The target is Peptidase M23.

Target sequence: MREVLLLLALGLMSFMSVTAQNSENKTEEVIKEEITEEDLKARERAIKAEQRAAKKTEKALKKHQTAEKKLLKAQKKVRSNERRIAKLRNKLRMAEELEPVKKEKLEYQLAKAEKELEGNQKKLNKTRSKLY

Starting nanobody, numbered sequentially along the chain: EVKLVESGGGLVQPGGSLRLSCAASGFTFSGAALAWYRQTPGKQRDLVADISTSGGAIYGDSVKGRFTISRDNTKNTVYLQMNSLKPEDTAVYYCTAFRRKAPGSPAVFVSWGQGTQVTVSS

Predicted complex (target, then binder):
Amino acid sequence: MREVLLLLALGLMSFMSVTAQNSENKTEEVIKEEITEEDLKARERAIKAEQRAAKKTEKALKKHQTAEKKLLKAQKKVRSNERRIAKLRNKLRMAEELEPVKKEKLEYQLAKAEKELEGNQKKLNKTRSKLY
Amino acid sequence: EVKLVESGGGLVQPGGSLRLSCAASGFTFSGAALAWYRQTPGKQRDLVADISTSGGAIYGDSVKGRFTISRDNTKNTVYLQMNSLKPEDTAVYYCTAFRRKAPGSPAVFVSWGQGTQVTVSS
């Protein structure tokens, strides 16, 4: 039995036991129970609407949390990439007389890291735009 | 002609601050990565800070949290803000640039200039 029905049943019994009762009170009681039934239906609709709104809010929150996690991961990737590029630049600058094969390898690694940074920066920008 | 000119060095007490500047000319500044190095007599130059074309910065371990590298592309200038200076920071500071003349071309580094002396002493 629904809470509203229980509440109204208790109220109806209380009023009948406290006051003088006649056929007029029975008629009033029947009308009161009919209004109570409409109140229960209205409360059910309100509860279902609240549940739908809560689900919509939960879905939006999960989507936002997923986007925040992706943003942090993308930022970390960009920072790691930039650190590697800076280290490769330092190695190339400090080793003025590198063996040709070693210099060529470092240039290849640097070019590859620069390309990766370009891609990671694009992903970061896309991820950031989803939150702002 | 490609040129980098360091300035802003001087004598400062421990705990003090200095701001170094490096004015660049002769190349597309916005397309270059910039860096500050420092050198003490008899030792190799050490990386102090590196700033990418997009503004991403990296620091040597001994200066993290105390130094900040920045760039102003409208003035073709890179800066090094040095706070909480220690005697160990005493060195000649040099700036340099990394650039490519075209996408995919080999890296080109700007030769070292005269640098600017920083002395941290009581």

All structures and binding effects here are computed rather than measured, and may be mistaken.

The first candidate makes two substitutions in the binder, L34->M in CDR1 and I58->F in CDR2. Predicted binding is stronger, and both enter the baseline, the best design so far. I58 rests against target R83 and A86; F58 keeps both and also reaches target K87. Position 34 makes no lasting contact with either side chain. The larger ring plausibly covers more of the helix, although the two substitutions are not tested separately.

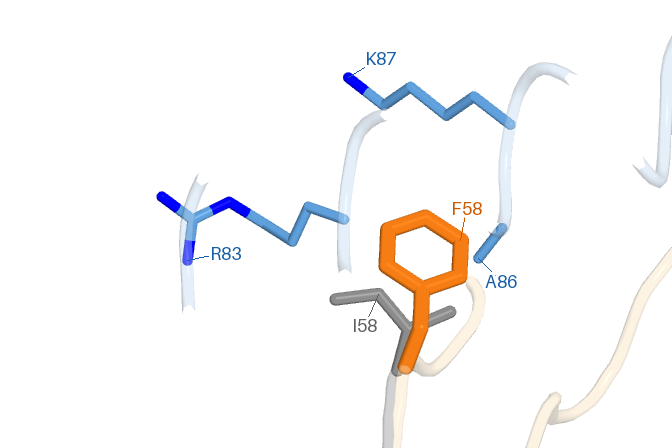
I58->F beside target R83, A86 and K87, with the old side chain in gray, the new in orange and target residues in blue. Only one of the repeated predictions is pictured each time, with dashes for its possible hydrogen bonds; a bond that most other predictions lack is treated as absent in the text.

F98->K, in CDR3, is predicted to impair binding severely, and F98 stays. Its ring lies against target R89 and L110, whereas the lysine variant cannot be placed reliably on the target. A likely reason is that lysine gives up nonpolar surface and brings a positive charge next to an arginine.

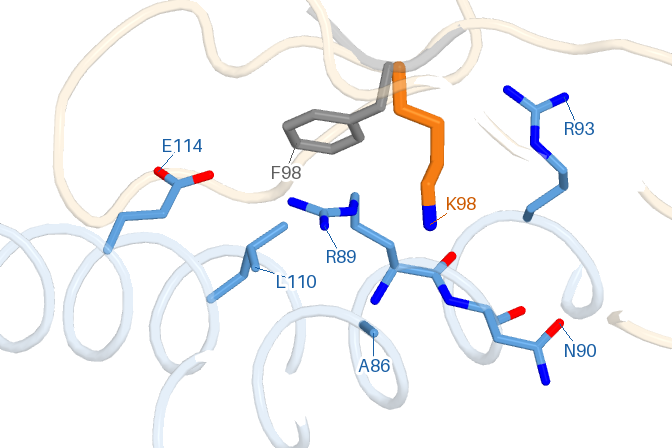
F98->K laid onto the baseline pose, with target A86, R89, N90, R93, L110 and E114.

With F98->E and R100->V together, computed binding goes down sharply, and neither is kept. In the baseline, F98 touches target R89 and L110, and R100 forms a salt bridge with target E114. The candidate has no dependable binding geometry. Both charges have now fared badly at position 98, suggesting a need for nonpolar packing, though removing the arginine may also contribute.

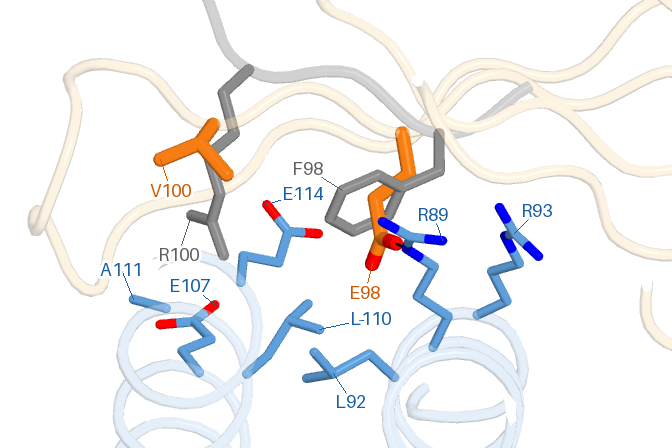
F98->E and R100->V with target R89, L92, R93, E107, L110, A111 and E114.

The CDR2 pair D50->Y and S54->T is far less likely to bind, by the model, and is set aside. D50 sits against target A86 and pairs with the charge of target R89, while S54 hydrogen-bonds to target E82. No convincing complex emerges after the change. Tyrosine removes the charge and adds bulk, a plausible cost that cannot be separated from the effect of threonine.

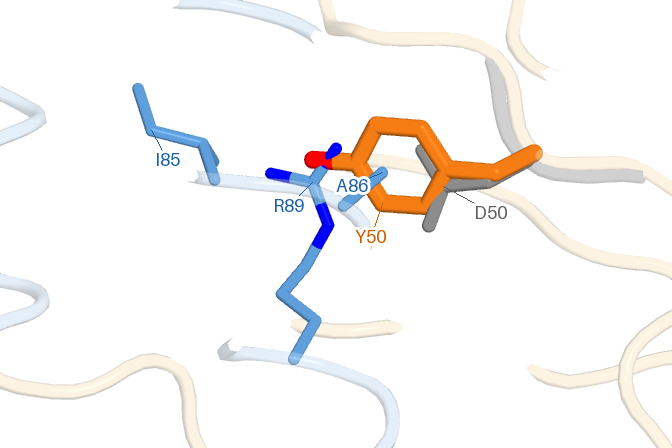
D50->Y laid onto the baseline pose, with target I85, A86 and R89.

S54->Q alone is predicted to improve binding and joins the baseline. The serine's hydrogen bond to target E82 gives way to a glancing contact, and binder K64 now lies near the similarly charged target R83. Neither change looks favorable, so the contacts do not explain the gain.

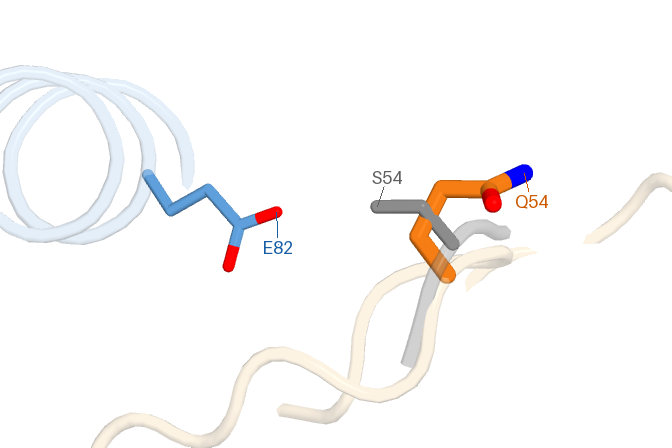
S54->Q beside target E82.

Next come P106->Y and F109->I in CDR3. Predicted binding is much weaker, and the baseline stands. P106 only grazes target E107, while Y106 leans on target L110. F109 lies against target L92 and R93, but I109 finds no steady partner. The binder also shifts, separating F98 from target L110, breaking a salt bridge between R100 and target E107, and moving K64 away from target R83. The lost packing and charge pairing seem to outweigh any gains.

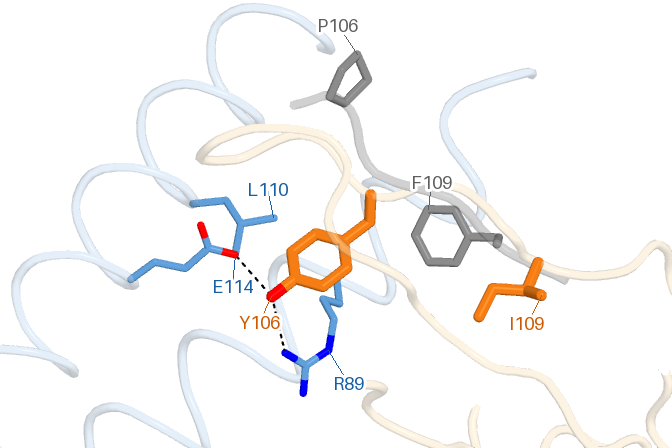
P106->Y and F109->I, with the old binder laid onto the new pose beside target R89, L110 and E114.

G56->A in CDR2 sends computed binding steeply down, so the baseline is unchanged. The glycine just brushes target E82, and with alanine the model settles on no trustworthy arrangement. Such a marginal contact does not explain so large an effect from one methyl group.

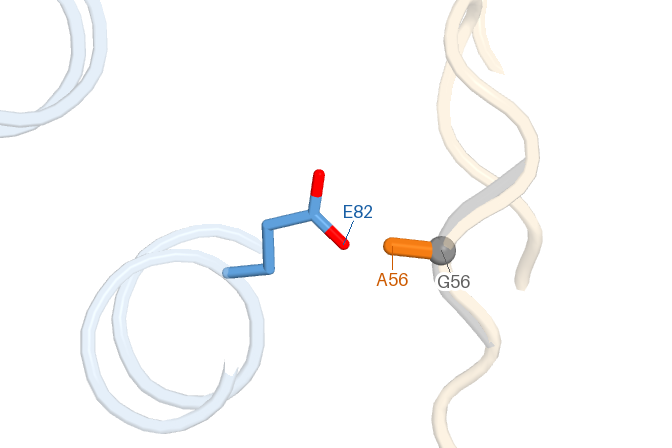
G56->A laid onto the baseline pose, with target E82.

A candidate carrying A33->D in CDR1 and S52->K in CDR2 is predicted to bind far more weakly and is dropped. A33 nestles against target R89, and S52 lightly touches target E82 and R89. Aspartate and lysine could in principle pair with those charges, yet no reliable complex results. Crowding, or repulsion between the lysine and target R89, may be responsible.

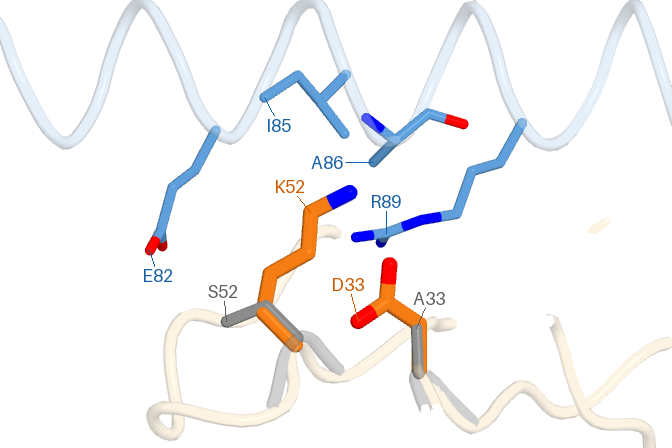
S52->K and A33->D laid onto the baseline pose, with target E82, I85, A86 and R89.

Combining D50->E with F98->Q is predicted to impair binding greatly, and neither carries forward. Both original residues engage target R89, D50 by charge and F98 by packing, and the variant's placement is uncertain. Glutamate preserves the charge but lengthens the side chain, while glutamine puts another polar group at position 98. Either could disturb the fit around that arginine.

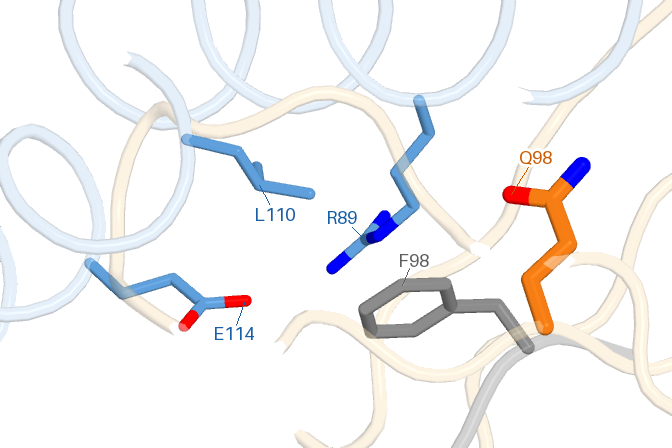
F98->Q laid onto the baseline pose, with target R89, L110 and E114.

For S52->R with G56->A, predicted binding is much weaker, leaving the baseline as it is. Both original residues skim target E82, and S52 also skims target R89; the new ones cannot be located with confidence. G56->A alone already produces a large drop, so this says little about arginine at position 52.

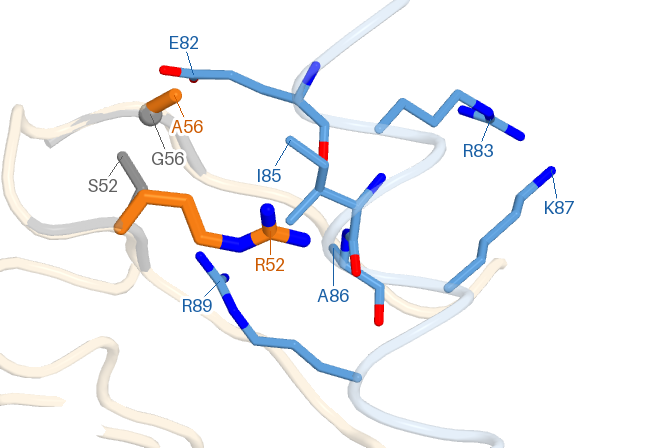
S52->R and G56->A laid onto the baseline pose, with target E82, R83, I85, A86, K87 and R89.

Pairing G56->A with F98->I gives a candidate predicted to bind more tightly, and it becomes the baseline. A56 now presses against target E82, and I98 keeps the contact with target R89 while exchanging target L110 for L92. The binder shifts: R45 meets target M94, T96 meets target R93, and D50 adds a salt bridge to that same arginine. In return, Y37 stops packing against target N90, and target E107 loses its salt bridge to R100 and its hydrogen bond to the backbone of A107.

Since G56->A alone fares poorly on the same baseline, F98->I makes the difference when alanine is present. The smaller, still nonpolar isoleucine may allow a seating that accommodates the methyl group. Its effect without A56 is untested.

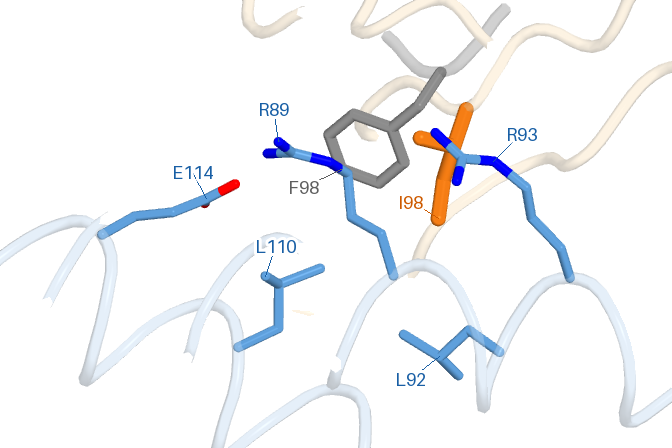
F98->I with target R89, L92, R93, L110 and E114.

F58->V with R100->P leaves computed binding about the same, and the baseline is retained. Valine touches target R83 and A86, as phenylalanine does. Proline gives up the arginine's contact with target A111 and salt bridge to target E114, and binder P106 comes away from target E107. These CDR3 contacts appear dispensable, unless valine compensates for their loss.

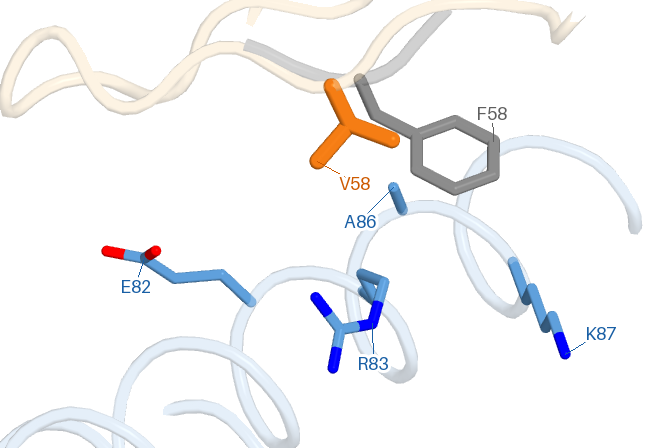
F58->V with target E82, R83, A86 and K87.

With A56->R and F58->A, the nanobody is much less likely to bind, by the model, and both are discarded. In the baseline, A56 contacts target E82 and F58 covers target R83 and A86; the variant has no well-defined position. Alanine may be too small to cover that patch, and arginine may be too large for position 56 despite the nearby negative charge.

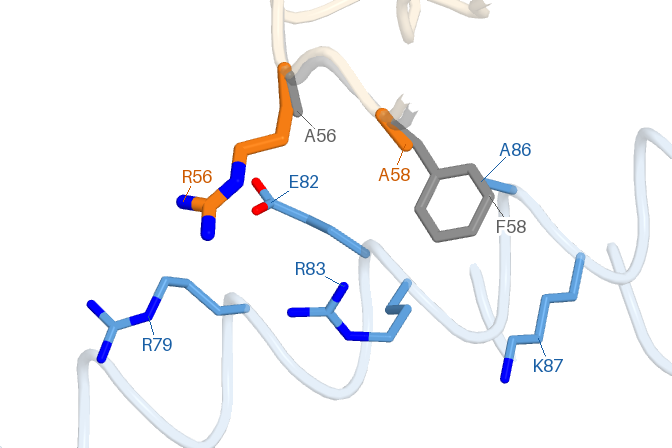
F58->A and A56->R laid onto the baseline pose, with target R79, E82, R83, A86 and K87.

S52->G together with F58->R weakens predicted binding drastically, so the baseline holds. S52 has only a faint contact with target R89, whereas F58 rests on target R83 and A86. The model offers no credible complex for the pair. Arginine at position 58 could repel target R83, and glycine could loosen CDR2.

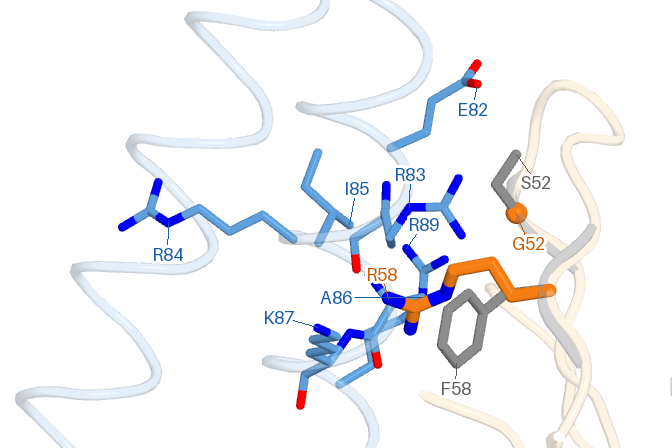
F58->R and S52->G laid onto the baseline pose, with target E82, R83, R84, I85, A86, K87 and R89.

When D50->E is combined with R100->S, computed binding goes down, and neither is adopted. E50 keeps the contact with target A86 and the salt bridges to target R89 and R93, and also packs against both arginines. S100 loses target A111 and E114, and binder P106 loses target E107. Similar losses are tolerated in the R100->P candidate, hinting that the longer acid fits less well, but neither substitution is isolated.

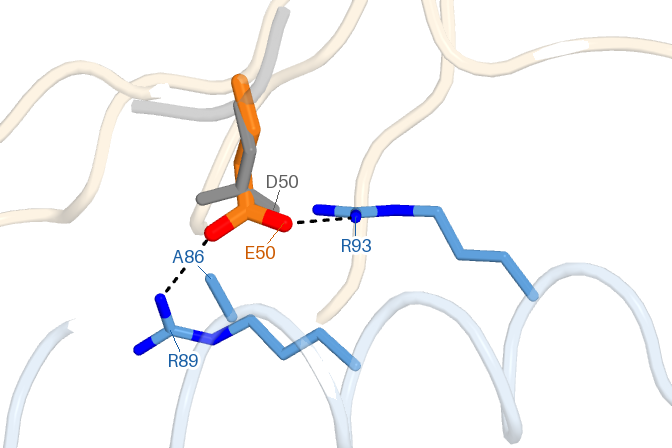
D50->E with target A86, R89 and R93.

The best design overall carries L34->M, S54->Q, G56->A, I58->F and F98->I. Its predicted binding is far stronger than that of the start, and its interface is modelled with confidence.

Final sequence: EVKLVESGGGLVQPGGSLRLSCAASGFTFSGAAMAWYRQTPGKQRDLVADISTQGAAFYGDSVKGRFTISRDNTKNTVYLQMNSLKPEDTAVYYCTAIRRKAPGSPAVFVSWGQGTQVTVSS

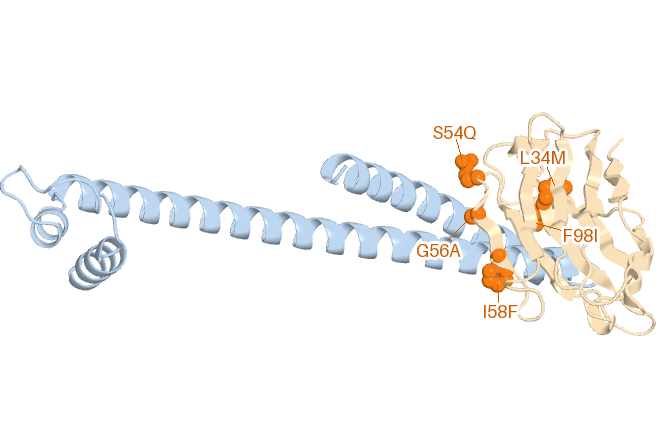
The whole final complex, with the target in pale blue, the binder in pale orange and side chains that differ from the start as orange spheres.

The predictions favor a binder that meets this helical surface with a negative charge and nonpolar packing around target R89 and R93. Binder D50 pairs with both arginines, A33 and I98 flank target R89, and T96, V110 and W112 lie against target R93. In the framework, Y37 hydrogen-bonds to target N90 and joins R45 against target M94. Position 98 does best with a hydrophobic side chain, and alanine at 56 is favored only alongside I98. Position 58 suits a nonpolar group such as phenylalanine over target R83 and A86. Glutamine is preferred to serine at 54 for reasons the contacts leave open, while the salt bridge from R100 appears less important.

The predictions disfavor charged or polar residues at binder position 98. On the less certain evidence of paired substitutions, they also argue against replacing D50 or F109, putting alanine or arginine at 58, and crowding charged side chains into positions 33, 52 and 56.